# Mutating a minibinder against a DUF2442 domain-containing protein

Our target is a bacterial DUF2442 domain-containing protein.

Target sequence: MKLIEVTPLDNHCLLLRTEDGRSGQFDVKPYLEYEAFQSLKSQSVFEQVYNGGYFIEWPCGADLSADTLLARWVPEPNVLESATTPETSSRAHL

Starting minibinder: NPSNEHRVRVGDYFVELRRLSEDRWLLSLKDENGFVLLAFEYPTESEAGSDMRLMRKMVKRALAQ

Predicted structure:
């Protein structure tokens, strides 16, 4: 499954979106104990994640397959209530 | 359809994943002129995508030497 979006968050989580429209979060914190991932403790390094579609990688050489991410991610349910309640949305002419 | 083809660059080379049919996925290593240096066919996207990662890593290591 191809990743179409990879967004680094402040808590060392990645917000992921798949080509088939699923979304979810992956917690990178357990990986920070491995030598190859230790530089990701810096938020500025963590934010430099590259989306390869079927993998992600960082400039330090740490990488994870899309299959690993999707096997262990927490799928995000759609927000049942919008953060913005559509006030009687009318497509008024502009 | 963008979902039928995915390409990643590594130096002057490209690693390309292309869907040929429902159960046929082609992974290619191409040079800057589009010449195919290596090609492998897989029955699933997952297998092809896994090897796309590995192929890119191998080429990246070879170019760093």
């Amino acid at each position: 499954m191809k990743l179409i979006e990879v967004t680094p968050l402040d808590n060392h989580c990645l917000l992921l979106r798949t080509e088939d429209g699923r979304s979810g979060q992956f917690d990178v914190k357990p990986y920070l104990e491995y030598e190859a991932f230790q530089s990701l403790k810096s938020q500025s390094v963590f934010e430099q994640v590259y989306n390869g579609g079927y993998f992600i990688e960082w400039p330090c050489g740490a990488d994870l397959s899309a299959d690993t991410l999707l096997a262990r991610w927490v799928p995000e349910p759609n927000v049942l209530e919008s953060a913005t309640t559509p006030e009687t949305s009318s497509r008024a002419h502009l | 359809n963008p979902s039928n083809e995915h390409r990643v660059r590594v130096g002057d080379y490209f690693v390309e994943l292309r869907r040929l049919s429902e159960d046929r996925w082609l992974l290619s290593l191409k040079d800057e002129n589009g010449f195919v240096l290596l090609a492998f066919e897989y029955p699933t996207e997952s297998e092809a995508g896994s090897d796309m990662r590995l192929m890119r890593k191998m080429v990246k290591r070879a170019l760093a030497q």

Every structure and binding effect here is computed rather than measured, and could be mistaken.

## R56V

The R56V variant is predicted to be a far stronger binder than the starting design. On the binder's helix, R56 rests against target F55 and forms a salt bridge with target E57. Valine gives up the bridge but keeps the aromatic contact, and binder H6 now reaches target G53. Perhaps a compact hydrophobic group suits F55 better than a long, flexible, charged one. This candidate becomes the incumbent, the design we build on.

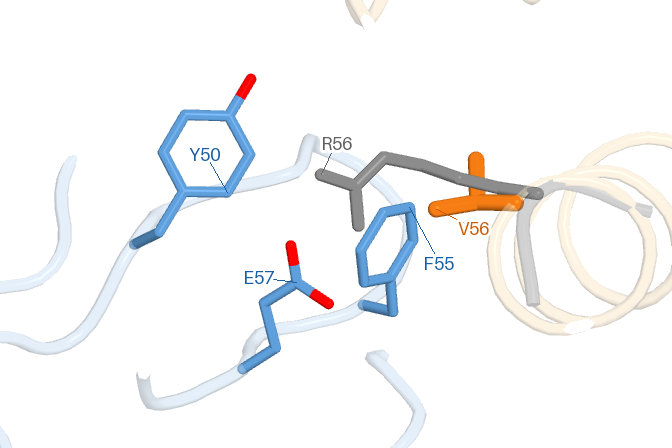
R56V beside target Y50, F55 and E57, with the old side chain gray, the new one orange and target residues blue. Each close-up shows one of several predicted models, with close polar atoms joined by dashes; only those that persist from model to model count as bonds in the text.

## H6N

Introduce H6N and what you get is a predicted decline in binding. On the binder's first strand, H6 lies against target K2, G53 and Y54, and hydrogen-bonds to K2 and the G52 backbone. Asparagine drops the K2 bond and the G53 contact. The backbone of binder E5 picks up a bond to K2, which apparently does not compensate, and binder M52 loses touch with Y54. The incumbent stays.

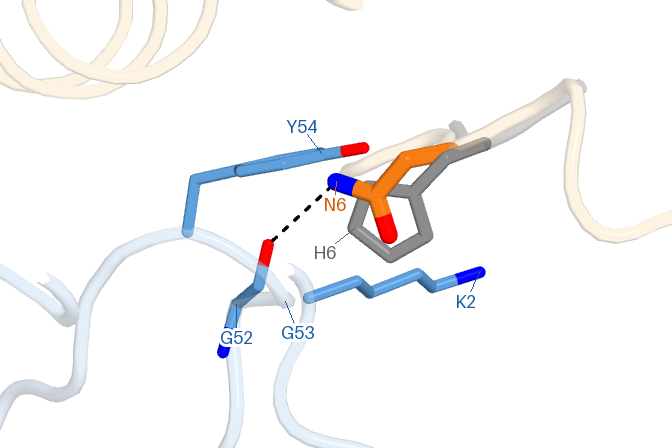
H6N with target K2, G52, G53 and Y54.

## V8W

Judged against the incumbent, the V8W variant's modelled hold on the target is far looser. Further along that strand, V8 nestles against target Y50, G52 and F55. With tryptophan, the binder has no reliable placement. The likely lesson is that an aromatic neighborhood can welcome a small hydrophobic group without having room for a large one.

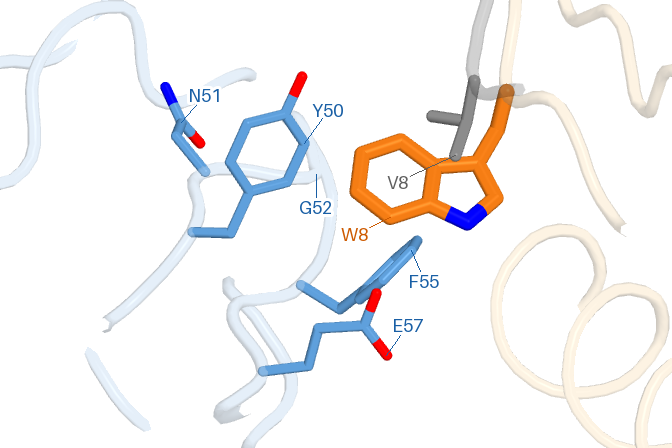
V8W among target residues including Y50, G52 and F55.

## S3E/H6M/G49K

This candidate is expected to be a much weaker binder than the incumbent. Beforehand, the binder's loop residue S3 only grazes target E19, and its helix residue G49 grazes target Y54, while H6 supplies hydrogen bonds that a methionine side chain cannot donate. No dependable complex emerges, and we cannot divide the blame among the mutations.

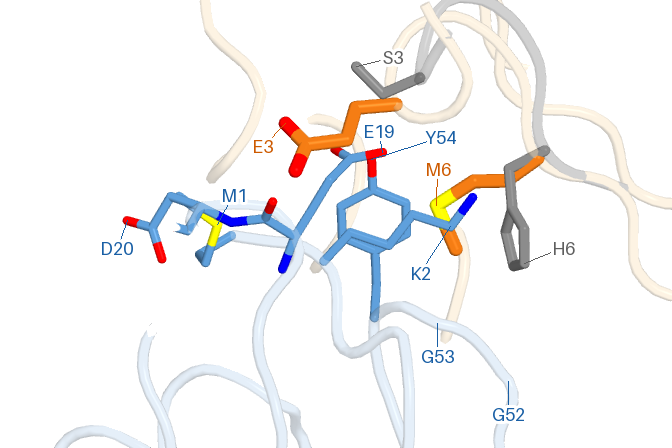
H6M and S3E overlaid on the earlier design's pose, near target K2, E19, G52 and Y54.

## G49R

Introduce G49R and predicted binding falls steeply. Binder G49 sits just within reach of target Y54, and glycine has no side chain to accommodate. Arginine may crowd that ring, although the candidate's position is too uncertain for us to confirm a clash.

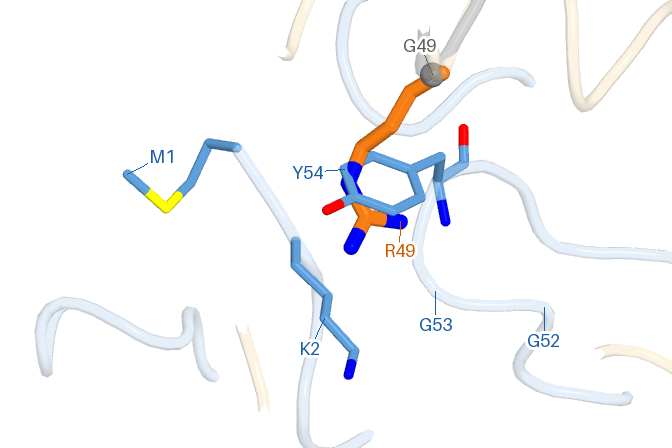
G49R overlaid on the earlier design's pose, near target M1, K2 and Y54.

## E45M

Next to the incumbent, the E45M variant has a far looser computed grip. E45, on the binder's helix, touches target Y54 and hydrogen-bonds to it, but also sits near the like charge of target E19. Methionine removes both the charge and the strong hydrogen-bond acceptor, and no convincing arrangement remains. The bond may matter more than the repulsion.

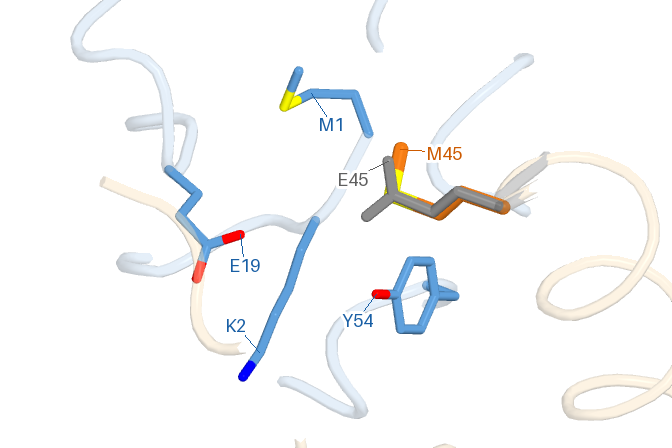
E45M superimposed on the earlier design's pose, with target M1, K2, E19 and Y54.

## G49N

The G49N variant is predicted to bind much more weakly than the incumbent. Where glycine lets the binder's helix skim target Y54, asparagine leaves the docking unresolved. Since a modest, neutral side chain fares poorly just as arginine does, lack of space is a likelier explanation than charge.

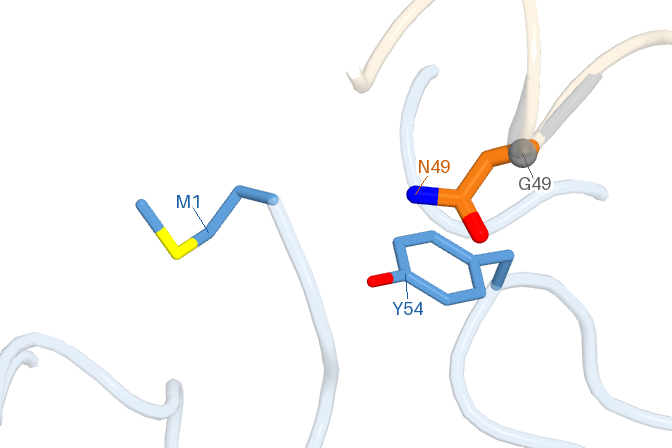
G49N superimposed on the earlier design's pose, with target M1 and Y54.

## W25M/E45W/R53M

Make these mutations together and you get a large drop in expected binding. In the incumbent, W25 on the third strand brushes target Y54, and E45 bonds to it. Binder R53 lies across target F55 and S65 and pairs with D63. The replacements cannot reproduce those polar interactions, but without a trustworthy complex or separate tests of each, we cannot rank the losses.

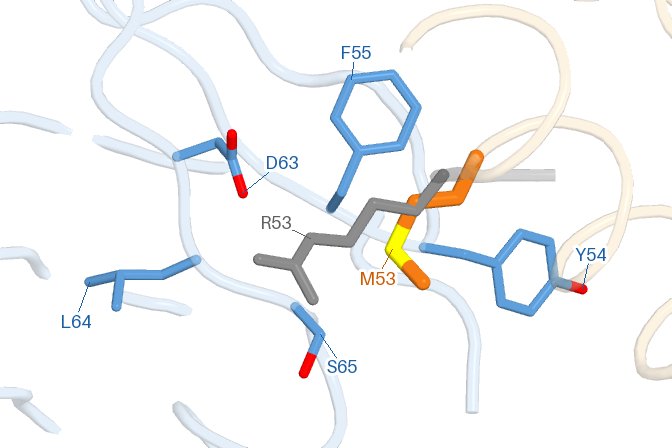
R53M with target Y54, F55, D63, L64 and S65.

## E45R

Judged against the incumbent, the E45R variant's predicted hold is much looser. Reversing this binder charge could in principle attract target E19, yet no settled binding mode appears. Methionine and arginine both fare badly alone, as does tryptophan in combination, which suggests that glutamate's size and its bond to target Y54 are what count.

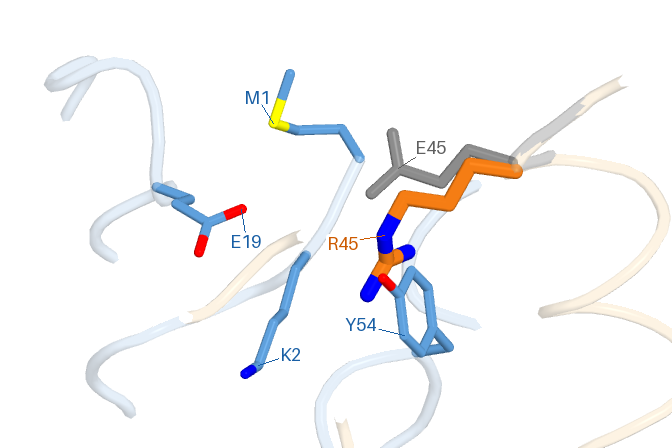
E45R laid over the earlier design's pose, near target M1, K2, E19 and Y54.

## K57L

The K57L variant is modelled as a far weaker binder than the incumbent. K57 on the binder's helix leans on target D63 and forms a salt bridge with it. Leucine still touches D63 but offers no opposite charge. Presumably it is costly to cover a carboxylate with hydrocarbon while taking away a partner.

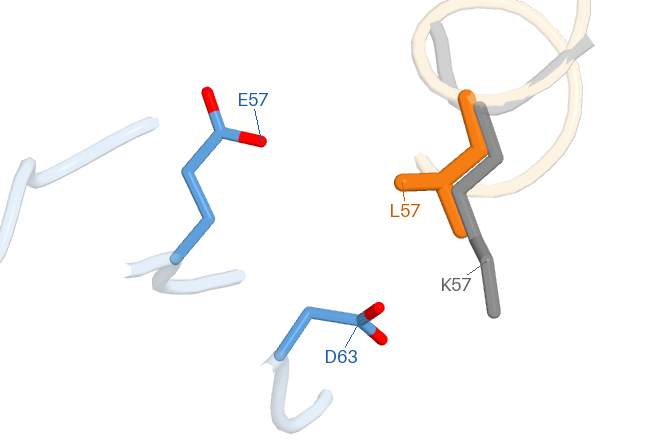
K57L beside target E57 and D63.

## V56Y

Introduce V56Y and what you get is an improvement in predicted binding. Binder V56 contacts only target F55. Tyrosine keeps that contact, extends to target E57 and hydrogen-bonds to it, while binder K60 also settles against E57. A ring tipped with a hydroxyl seems well matched to an aromatic residue beside an acid. This candidate is our new incumbent.

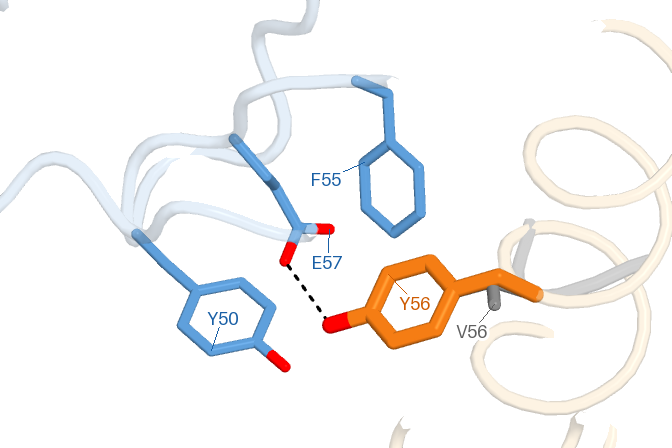
V56Y beside target Y50, F55 and E57.

## H6N in the Y56 background

Against the new incumbent, the H6N variant's computed hold is looser. Asparagine still meets target K2 and Y54 and bonds to the G52 backbone, but again sheds histidine's K2 bond and G53 contact. The backbone bond from binder E5 to K2 reappears, and again seems insufficient.

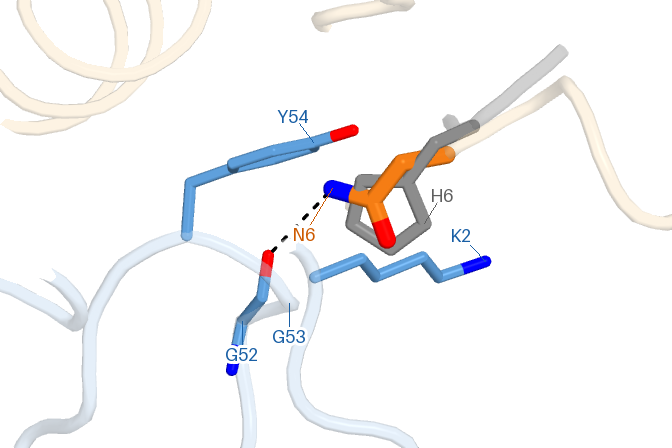
H6N near target K2, G52, G53 and Y54.

## H6N/E22K/S46R

This candidate is a weaker predicted binder than the incumbent. Binder N6 behaves as before, and loop position 22 has no lasting contact with either residue. On the helix, S46R exchanges a hydrogen bond to target D67 for packing and a salt bridge. That looks chemically sensible, but the added mutations do not rescue H6N.

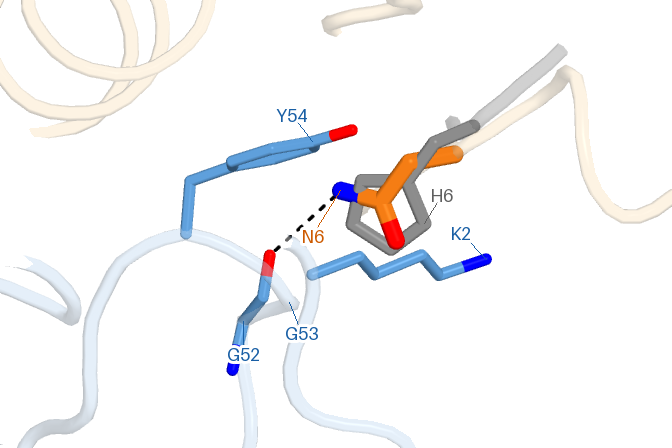
The H6N mutation of this candidate, with target K2, G52, G53 and Y54.

## S3P/H6N/M52F

Combine these mutations and modelled binding improves. On the binder's helix, M52 touches target Y54, whereas phenylalanine spans Y54 and F55. P3 only grazes target E19, as serine does, and N6 makes its familiar trade. The backbones of binder P2 and E5 now both bond to target K2.

Because H6N alone is unfavorable, the gain presumably involves broader aromatic packing, a loop stiffened by proline, or both; nothing separates them. We carry all three mutations forward in the new incumbent.

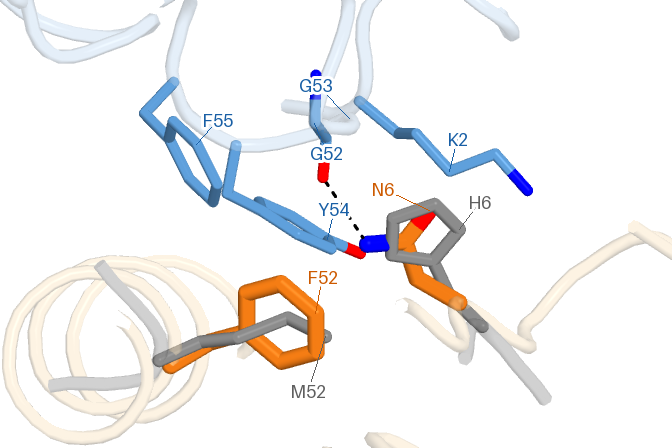
H6N and M52F with target K2, G52, G53, Y54 and F55.

## N6M

Compared with this incumbent, the N6M variant's expected grip is far looser. Binder N6 touches target K2 and Y54 and bonds to the G52 backbone. With methionine, the binder shifts, and position 6 meets target Y31, Y34 and F37 instead. The lost hydrogen bond may be what helps keep the strand in place.

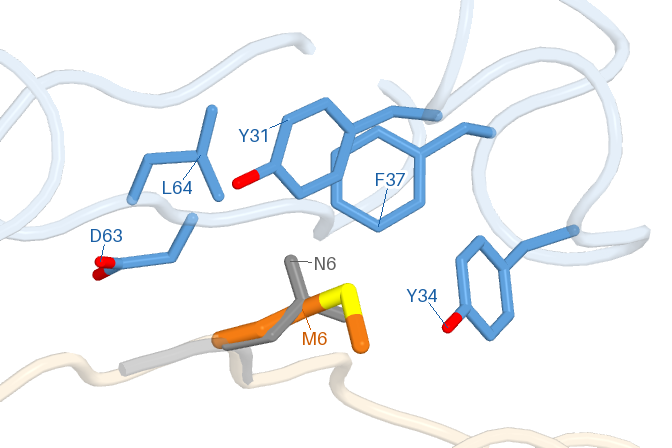
N6M with the old binder laid onto the new pose, near target Y31, Y34 and F37.

## E5M

The E5M variant is about the same as the incumbent in predicted binding. This binder strand position bonds to target K2 through its backbone, which methionine does too, so the side chain probably matters little. Elsewhere, binder V8 gains contact with target Y50 and binder P2 loses its bond to K2. We keep E5.

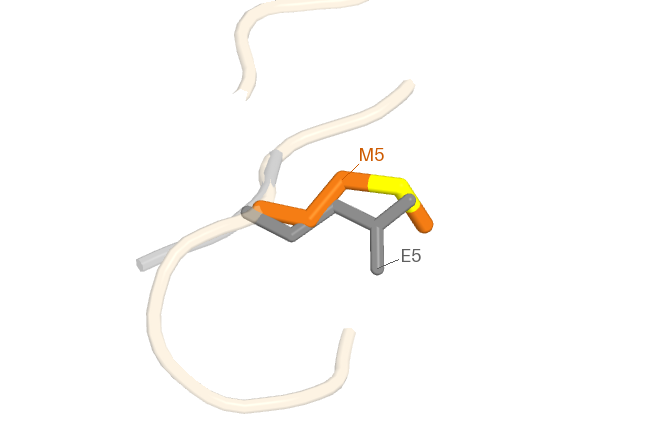
E5M, with no target residue near enough to be drawn.

## Y56R

Introduce Y56R and what you get is a sharp decline in computed binding. Restoring the binder's original arginine removes the tyrosine that spans target F55 and E57, and the complex can no longer be placed with confidence. This fits our earlier inference that hydrophobic packing is worth more here than a salt bridge.

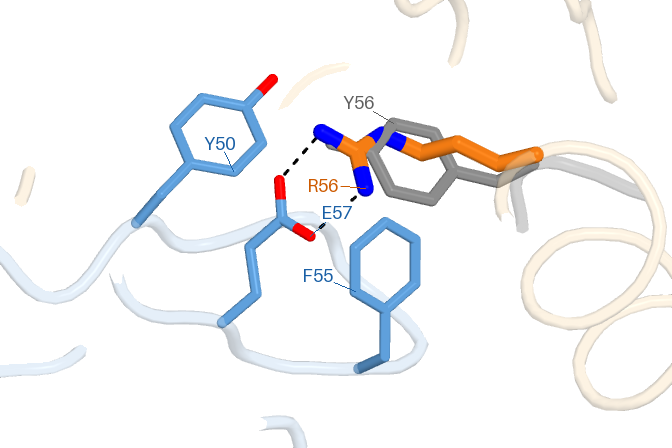
Y56R beside target Y50, F55 and E57.

## P2D/N4K/N6F

Judged against the incumbent, this candidate's predicted hold is looser. In the binder's loop, D2 loses proline's backbone bond to target K2, and K4 loses asparagine's faint contact with target E19. Binder F6 covers target K2, G52, G53 and Y54 but makes no bond to G52, and binder E5's backbone bond disappears too. Added packing apparently cannot replace these bonds, though no mutation is isolated.

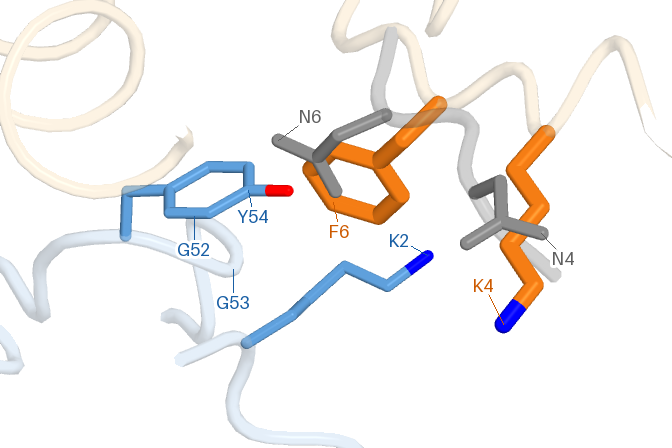
N6F and N4K with target K2, G52, G53 and Y54.

## N6E

The N6E variant is expected to be a weaker binder than the incumbent. Glutamate gains a salt bridge with target K2 and packing against G52 and G53, while binder V8 reaches target Y50. But asparagine's bond to the G52 backbone is gone. A charged glutamate side chain cannot donate a hydrogen bond as asparagine and histidine can, which may explain the result.

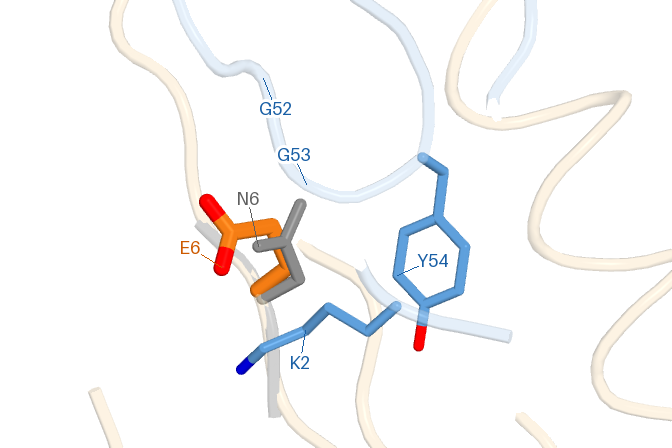
N6E with target K2, G52, G53 and Y54.

## S3P/H6N/M52F/R56Y

Our best design overall carries S3P/H6N/M52F/R56Y relative to the start. It is predicted to bind far better than the starting minibinder, and its interface is modelled with confidence.

Final sequence: NPPNENRVRVGDYFVELRRLSEDRWLLSLKDENGFVLLAFEYPTESEAGSDFRLMYKMVKRALAQ

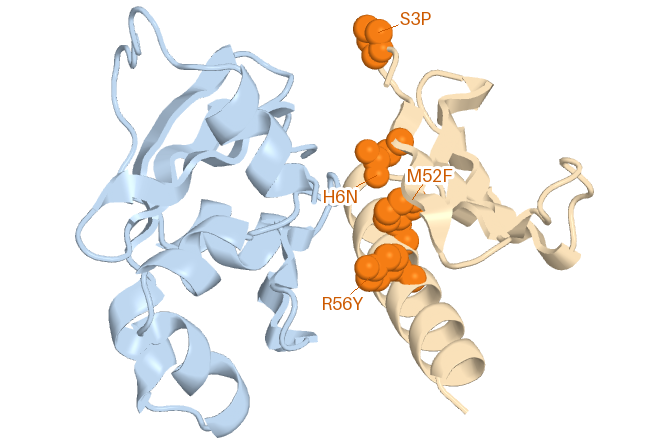
The whole final complex, with the target pale blue, the binder pale orange and side chains that differ from the start as orange spheres.

So what does this target want? The predictions favor hydrophobic cover for target Y54 and F55, supplied by binder L17, F52 and Y56, although F52 is never tested alone. Position 56 gives the clearest evidence: valine is preferred to arginine, and tyrosine, which also bonds to target E57, is preferred to valine.

Around that aromatic center, they favor polar partners. Binder E45 bonds to target Y54, and binder S46 to target D67. The binder's positive R53 and K57 pair with target D63, and its K60 with target E57. Among these, single mutations directly support keeping E45 and K57. Binder position 6 does best with a side chain that can bond to the backbone of target G52, and histidine beats asparagine in direct comparisons, even though the final design carries asparagine. Nearby, binder P2 and E5 engage target K2 through their backbones.

Finally, the predictions favor keeping binder V8 small and G49 as glycine. They argue against adding bulk at those positions, against arginine at 56, and against trading the polar interactions at 6, 45 or 57 for hydrophobic contact alone.